Client: What surface of the target does the binder cover?

Consultant: The target is a thiol oxidase from Theileria, possibly a single domain of it. The binder, a 64-residue minibinder, lays its first and third helices across a largely hydrophobic, helical patch edged by loops. Every structure and binding outcome here is computed rather than measured.

Client: Here is the target: MAKKYTFEECLEAVDNNKAIDPCSSQWILLWMFGAYADENPTEQQKKSLEVFYKSIPDLCTNKCYTQFLANFPPKVDNRRMLMGWLQMAENSCRVQNGLKPKPFNYKELMKRWRYPDGYL

And here is the starting binder: MDSLFKEALEVMLIIRDKYKKGYSDEEILKAISKFKEKVEKEPDEKIRKFMEHIYKIFIDFVKN

Structure prediction before any mutation:
């Protein structure tokens, strides 16, 4: 049988930029697309980002991203708002799966997802 | 679908590493074009349309 990872293992892999399963691949893409959004996106860019976040298949067996999305539409006003929304989405999934939520730290998230070697 | 997500992630890692690895814009666009070619072979129309949307976003990430 293929190895099954817990959601906690999935998120730890995500934190280390490692796609170990479809669920971790999904979350890495969710975060990287947020970090690579323009700081102040155009209206066309906002619509494109919104479609992406609403349309990405949920590859996690717990389906918590799909449940979060149903109640909380993506915040595409600017990059900081989008990254905050992503942290809310991850935290909703963390709590639902018995894990502690993380604080929103925009600078650290940008460093992790867009500038991992301190290249700023 | 799983392999296309992995392919999309590989494109994002190339975009992120542009300056560290010294990739030209042309090399990055070539990687994005290879992703599009794989998407065109996806038989599921819903997945294919989503991945085509990702392709357009990749172009935006590079051409800003």
């Amino acid at each position: 049988m293929a190895k099954k990872y817990t959601f906690e293992e999935c998120l730890e892999a995500v934190d280390n930029n490692k796609a170990i399963d479809p669920c971790s691949s999904q979350w890495i893409l969710l975060w990287m697309f947020g970090a690579y959004a323009d700081e102040n996106p155009t209206e066309q860019q906002k619509k494109s980002l919104e479609v992406f976040y609403k349309s990405i298949p949920d590859l996690c067996t717990n389906k918590c991203y799909t449940q979060f999305l149903a109640n909380f539409p993506p915040k595409v006003d600017n990059r900081r708002m989008l990254m905050g929304w992503l942290q809310m989405a991850e935290n909703s999934c963390r709590v639902q799966n018995g894990l502690k939520p993380k604080p929103f730290n925009y600078k650290e998230l940008m460093k992790r997802w867009r500038y991992p070697d301190g290249y700023l | 679908m799983d392999s296309l997500f992995k392919e999309a992630l590989e494109v994002m890692l190339i975009i992120r590493d542009k300056y560290k690895k010294g990739y030209s814009d042309e090399e990055i666009l070539k990687a994005i074009s290879k992703f599009k070619e794989k998407v065109e072979k996806e038989p599921d129309e819903k997945i294919r349309k989503f991945m085509e949307h990702i392709y357009k976003i990749f172009i935006d990430f590079v051409k800003n």

In the first round, are the binder mutations Ile54Ala and Lys56Leu expected to enhance or reduce affinity?

Consultant: Expected to do neither, so the starting binder remains the working design. In helix 3, Ala54 still reaches the target's Phe33 and Phe52, while position 56 has no lasting contact either way. Binder Ile57 picks up target Leu49, but binder His53 loses its backbone hydrogen bond to target Ser48 and its contact with Phe52.

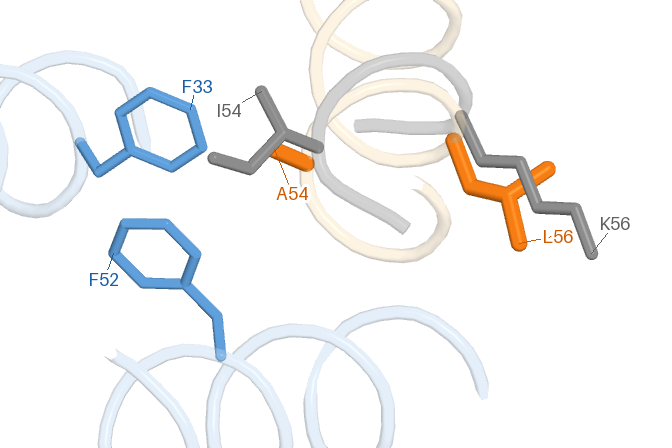
Ile54Ala and Lys56Leu with target Phe33 and Phe52; in close-ups, old side chains are gray, new ones orange and target residues blue. Each close-up shows one of several predicted models, with close polar atoms joined by dashes; some don't hold up in repeat predictions, and the text doesn't count them.

Client: Do Arg16Lys and Lys20Met, in helix 1, hurt binding?

Consultant: Yes, badly, by prediction, and the binder can no longer be placed reliably. Arg16 hydrogen-bonds to target Asn17 and rests against Met32, Tyr36 and Pro116; Lys20 forms a salt bridge with target Asp117. Lysine lacks arginine's broad guanidinium group and methionine has no charge, so either could be responsible.

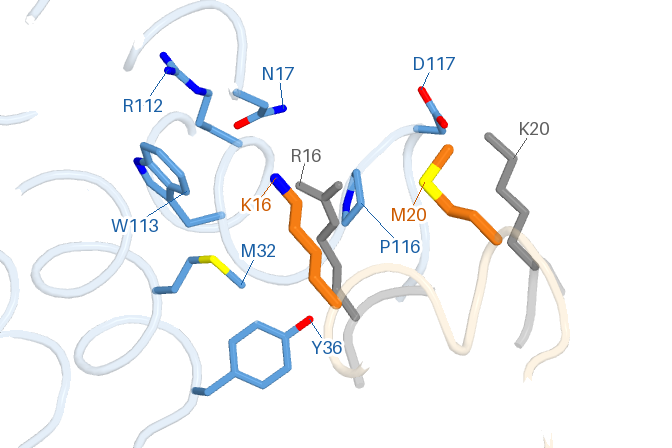
Arg16Lys and Lys20Met, with target Asn17, Met32, Tyr36, Pro116 and Asp117.

Client: Comment on whether Phe50Met favours or disfavours binding.

Consultant: It strongly disfavours predicted binding. The helix 3 ring lies against target Phe52, Ser55, Ile56 and Pro57, and with methionine no dependable arrangement emerges. A slimmer, flexible chain may cover that patch too poorly in this sequence.

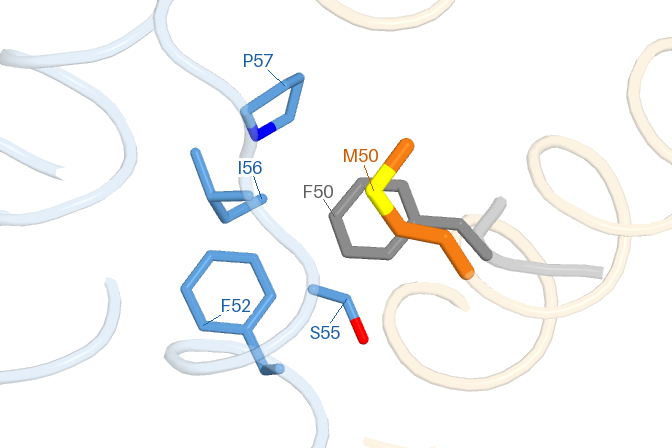
Phe50Met, with target Phe52, Ser55, Ile56 and Pro57.

Client: How would you describe the impact of Phe5Tyr with Arg16Ala?

Consultant: Very negative, most likely, and the modelled complex becomes uncertain. Phe5, in helix 1, sits among target Leu29, Ile56, Pro57 and Leu59, greasy surroundings for a new hydroxyl. Alanine also removes the reach and hydrogen bonding of Arg16. Their effects can't be separated.

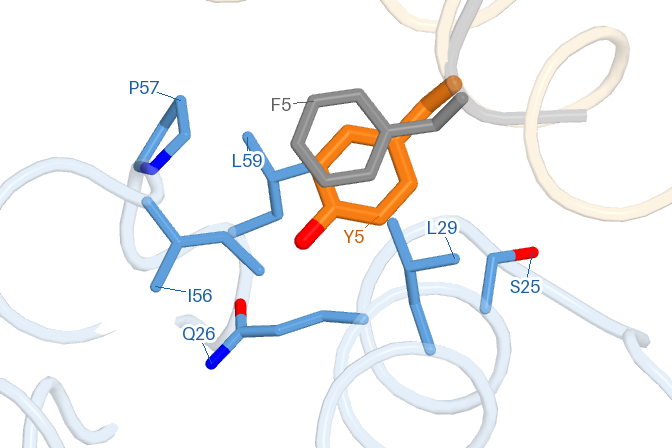
Phe5Tyr, with target Leu29, Ile56, Pro57 and Leu59.

Client: I'm curious whether His53Tyr holds the target more firmly than the working design does.

Consultant: No, far less firmly, the prediction says, with no trustworthy placement. His53, in helix 3, hydrogen-bonds to the backbone of target Ser48 and touches Val51 and Phe52. The longer tyrosine probably cannot reproduce that geometry.

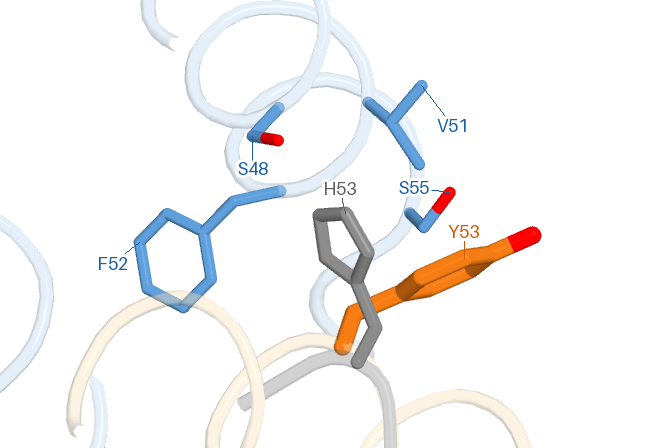
His53Tyr, with target Ser48, Val51 and Phe52.

Client: Is the binder improved by Asp2Gly and Phe61Leu?

Consultant: It appears not; predicted binding worsens. Phe61, late in helix 3, meets target Phe33 and Tyr36, whereas leucine only grazes Tyr36. At the start of helix 1, Gly2 gives up the aspartate's contact with target Pro22, and neighbouring Met1 leaves target Pro57. Either loss could matter.

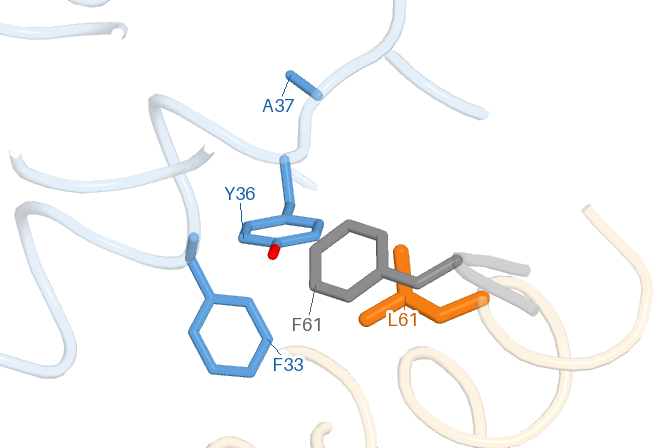
Phe61Leu, with target Phe33 and Tyr36.

Client: Is Phe50Trp expected to enhance or reduce affinity?

Consultant: Expected to reduce it sharply, leaving the binder's position unresolved. Tryptophan keeps the aromatic character, but its double ring may be too bulky for the space beside target Phe52 and Ile56.

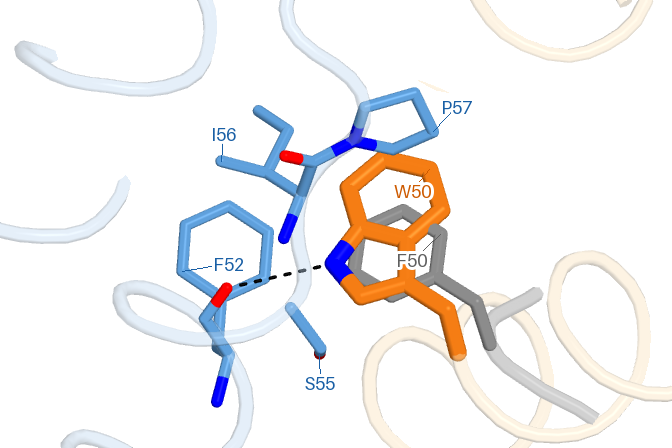
Phe50Trp, with target Phe52, Ser55, Ile56 and Pro57.

Client: Do Ala8Thr and Lys20Arg hurt binding?

Consultant: Yes, predicted binding drops, and the docking is uncertain. Ala8 faces target Leu29, where branched threonine might crowd the fit or strain helix 1. Arginine keeps the charge that Lys20 offers target Asp117, but changes its shape. Neither can be blamed alone.

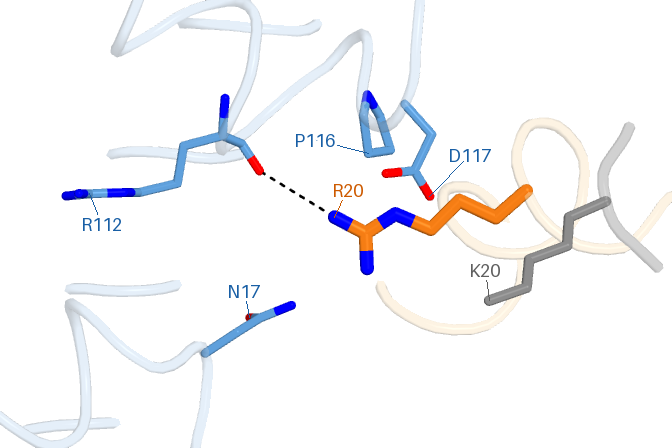
Lys20Arg, with target Asn17, Arg112, Pro116 and Asp117.

Client: Do Met12Trp and Phe61Gln favour or disfavour binding?

Consultant: They heavily disfavour it in the prediction, which yields no credible complex. Both original residues touch target Phe33 and Tyr36, and Met12, from helix 1, also meets Met32. Tryptophan may overfill that site, while glutamine replaces a hydrophobic ring with a polar amide.

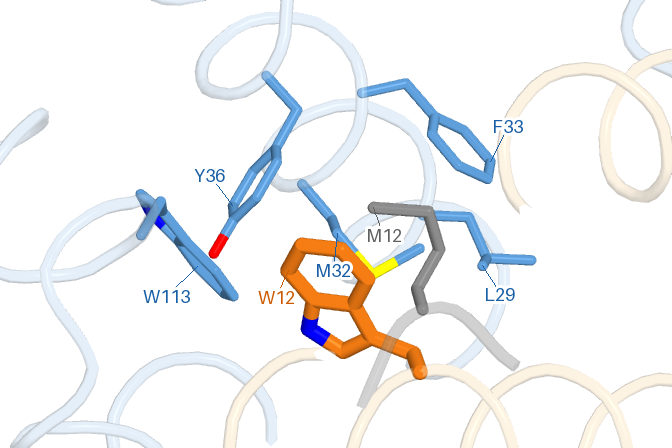
Met12Trp, with target Leu29, Met32, Phe33 and Tyr36.

Client: What is the impact of Phe5Leu with Phe58Asn?

Consultant: Strongly negative, most likely, with the binding arrangement left in doubt. Leucine offers less surface to the hydrophobic site around target Leu29 and Ile56, and asparagine replaces a helix 3 ring touching target Phe33. Asparagine also suits helices poorly, so there are several possible causes.

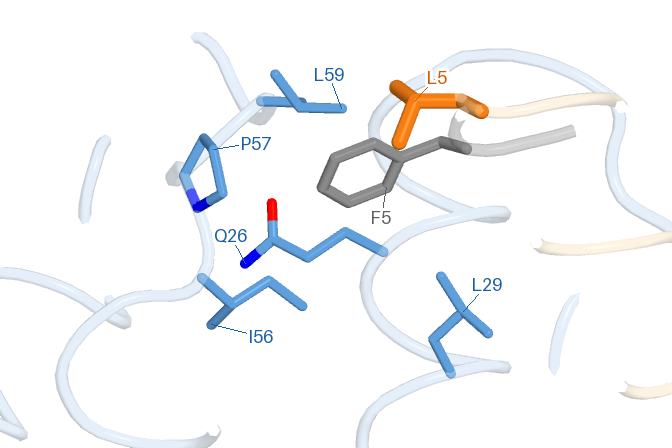
Phe5Leu laid onto the earlier design's pose, with target Leu29, Ile56, Pro57 and Leu59.

Client: Do Phe50Met and Ile57Leu together hold the target more firmly?

Consultant: Yes, more firmly by prediction, and this becomes the working design. In helix 3, Leu57 keeps target Phe33 and trades Phe52 for Ser48 and Leu49. Met50 retains only target Ser55. Binder His53 leaves target Phe52, and its hydrogen bond moves from the backbone of Ser48 to the side chain. Since Phe50Met alone fares so poorly, Ile57Leu evidently makes the difference, perhaps because leucine's branching seats the helix better.

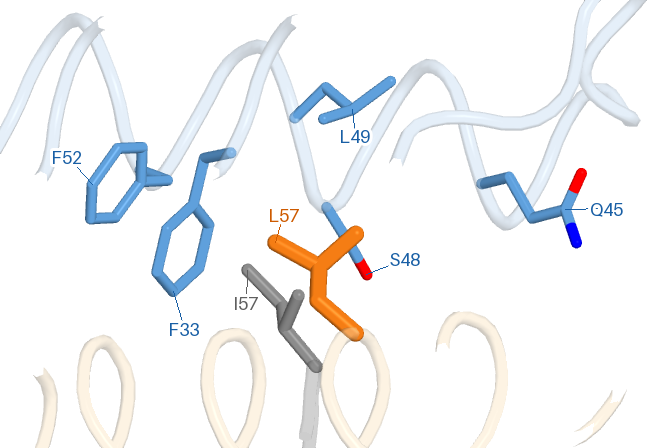
Ile57Leu, with target Phe33, Ser48, Leu49 and Phe52.

Client: Is that design improved by Leu13Phe and Tyr19Arg?

Consultant: It appears so; predicted binding improves, and both helix 1 mutations are kept. Phe13 extends leucine's contact with target Met32 to Ile28, plausibly covering more hydrophobic surface. Tyr19 has no steady partner, while Arg19 lands near target Arg114, an unpromising meeting of like charges. Elsewhere, binder Lys20 pairs with target Asp117, Phe61 reaches target Ala37 and Asn64 leans on target Asp38, though Ile15 leaves target Tyr36. The credit belongs to the pair.

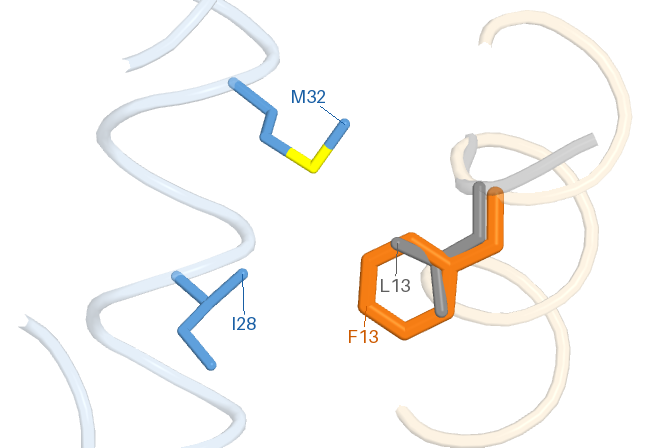
Leu13Phe, with target Ile28 and Met32.

Client: Are Arg19Tyr and Leu57Phe expected to enhance or reduce affinity?

Consultant: Expected to reduce it greatly, with no reliable placement. Restoring tyrosine removes a possible repulsion and is tolerated in earlier designs, so suspicion falls on Phe57, which may be too large between target Phe33, Ser48 and Leu49. Neither is tested alone, however.

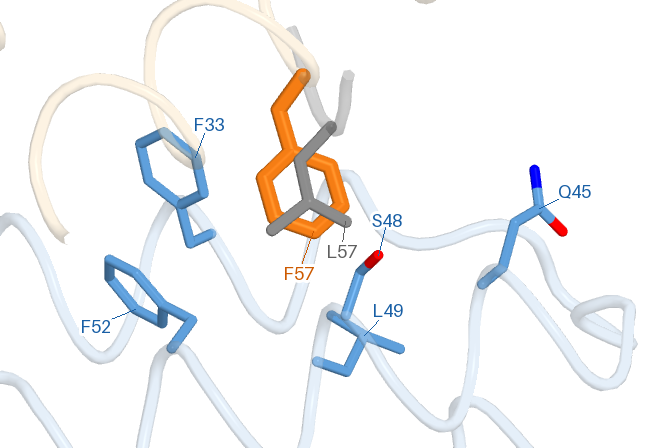
Leu57Phe, with target Phe33, Ser48 and Leu49.

Client: Do Ile14Met and Ile54Ala hurt binding?

Consultant: No, they are predicted to help, and both join the working design. Position 14, in helix 1, has no sustained target contact before or after, and Ala54 keeps target Phe33 and Phe52. Binder Ile15 regains target Tyr36, Ile47 reaches target Pro57, and Met50 adds target Phe52. Arg19 no longer sits close to target Arg114, while the recent gains at Ala37 and Asp38 go. The helices may settle differently, but Ile54Ala brings no gain in its earlier pairing, so it cannot take sole credit.

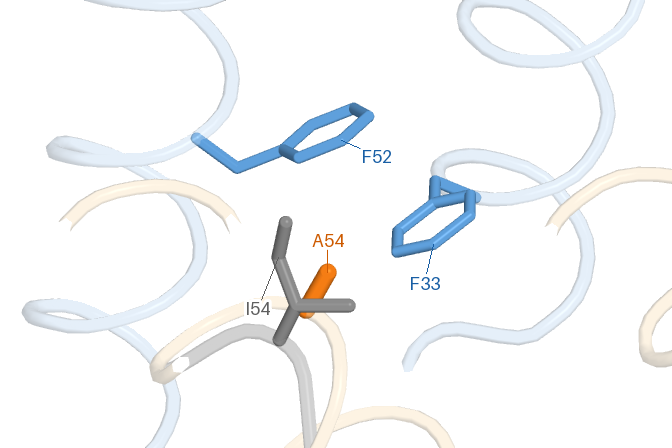
Ile54Ala, with target Phe33 and Phe52.

Client: Comment on whether Met50Leu and Tyr55Ala favour binding.

Consultant: They disfavour predicted binding. Leu50 touches target Phe52, Ser55 and Ile56 just as methionine does, and binder position 55, also in helix 3, has no consistent partner either way. The contacts don't explain the drop.

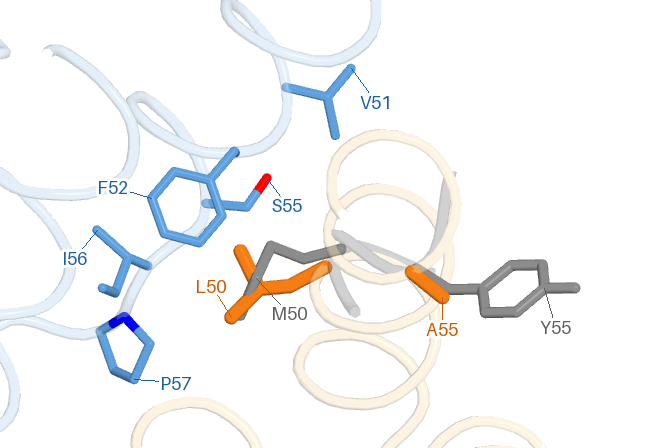
Met50Leu and Tyr55Ala, with target Phe52, Ser55 and Ile56.

Client: How would you describe the impact of Asn64Gln?

Consultant: Negligible, most likely, so asparagine stays. At the binder's tail, it hydrogen-bonds to target Asp38 and the backbone of Tyr36, and rests against Arg114. Glutamine merely brushes Asp38 and Arg114, suggesting that these peripheral bonds contribute little.

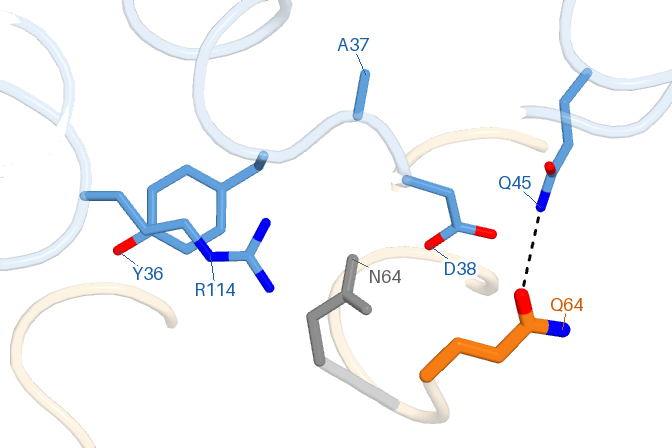
Asn64Gln, with target Tyr36, Asp38 and Arg114.

Client: Does Phe58Gln leave the target bound more firmly?

Consultant: Yes, more firmly in the prediction, and it is carried forward. Glutamine still touches target Phe33, so a ring is unnecessary here. Binder Asp60 loses its snug contact with target Gln45, and Asn64 its hydrogen bond to target Asp38. These contacts don't account for the gain.

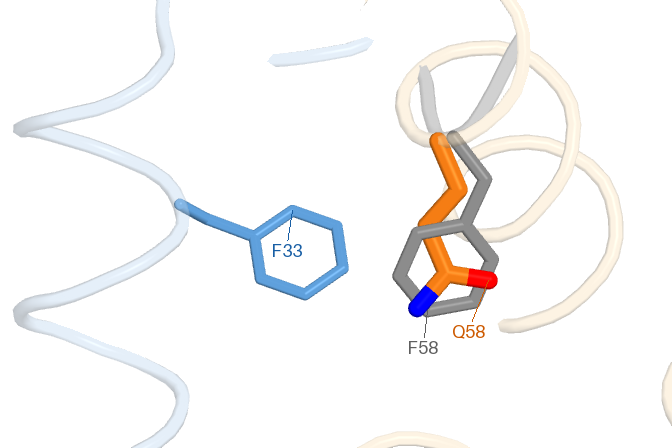
Phe58Gln, with target Phe33.

Client: Is the binder improved by Phe5Met and Phe61Leu?

Consultant: It appears not; predicted binding worsens greatly. Met5 keeps target Leu29, Ile56 and Leu59 and adds Ser25 and Gln26, but loses Pro57, as does binder Ile47. Leu61 keeps target Tyr36 but loses Phe33. Flat rings probably fill these sites better, though each mutation's share is unknown.

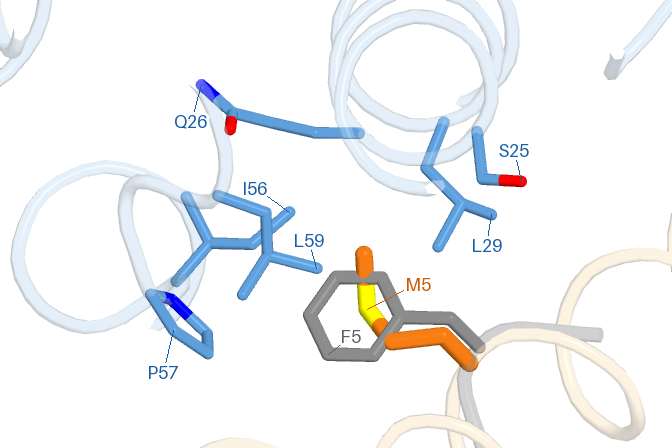
Phe5Met, with target Ser25, Gln26, Leu29, Ile56, Pro57 and Leu59.

Client: Are Arg16Tyr and Lys49Glu expected to enhance or reduce affinity?

Consultant: Expected to reduce it substantially. Arg16 lies against target Met32 and Pro116; tyrosine leaves Met32 for the loop at Tyr115, Pro116 and Asp117, hydrogen-bonding to Asp117. The binder shifts, and its Ile15 loses target Tyr36. The new bond may come at the expense of the wider fit. Position 49, in helix 3, stays out of steady contact, although its charge reversal could contribute.

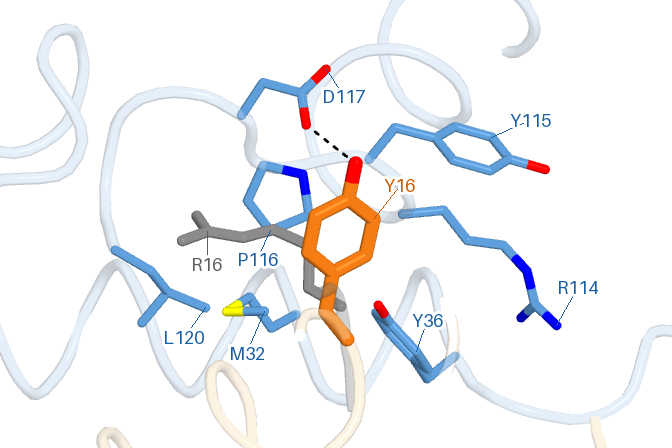
Arg16Tyr, with target Met32, Tyr115, Pro116 and Asp117.

Client: Which design comes out best overall?

Consultant: The one carrying Leu13Phe, Ile14Met, Tyr19Arg, Phe50Met, Ile54Ala, Ile57Leu and Phe58Gln. It is predicted to bind far better than the starting binder, with a confidently modelled interface.

Its sequence is: MDSLFKEALEVMFMIRDKRKKGYSDEEILKAISKFKEKVEKEPDEKIRKMMEHAYKLQIDFVKN

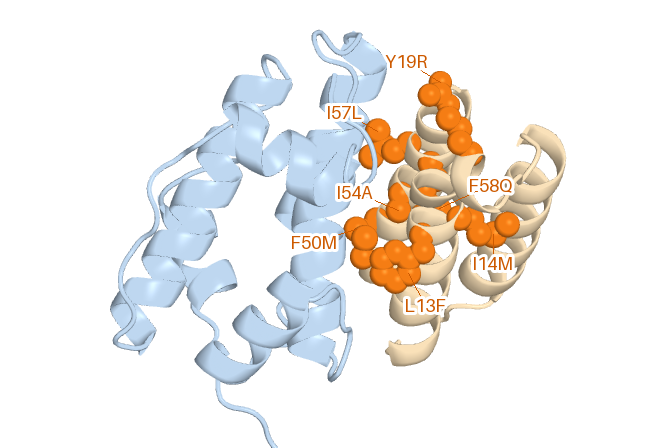
The whole final complex, target pale blue and binder pale orange, with side chains that differ from the start as orange spheres.

Client: So what does this target want from a binder?

Consultant: The predictions favour closely fitted hydrophobic side chains over target Leu29, Met32, Phe33, Tyr36, Phe52 and Ile56. On the binder's first helix, that means phenylalanine at 5, small alanine at 8, methionine at 12 and phenylalanine at 13, with arginine at 16 lying along target Met32 and Pro116. On its third helix, they favour histidine at 53 to hydrogen-bond with target Ser48, leucine at 57 beside target Phe33 and Leu49, and phenylalanine at 61 against target Phe33 and Tyr36. Methionine suits 50 when leucine occupies 57, alanine is enough at 54, and glutamine beats phenylalanine at 58. The tail's hydrogen bonds seem dispensable.

They argue against larger aromatics at binder positions 12, 50, 53 and 57, and against replacing Phe5, Arg16 or Phe61. Most of that evidence comes from paired mutations, so it is firmest for the single changes at 50 and 53, and even a damaging mutation can fare differently once a nearby residue changes.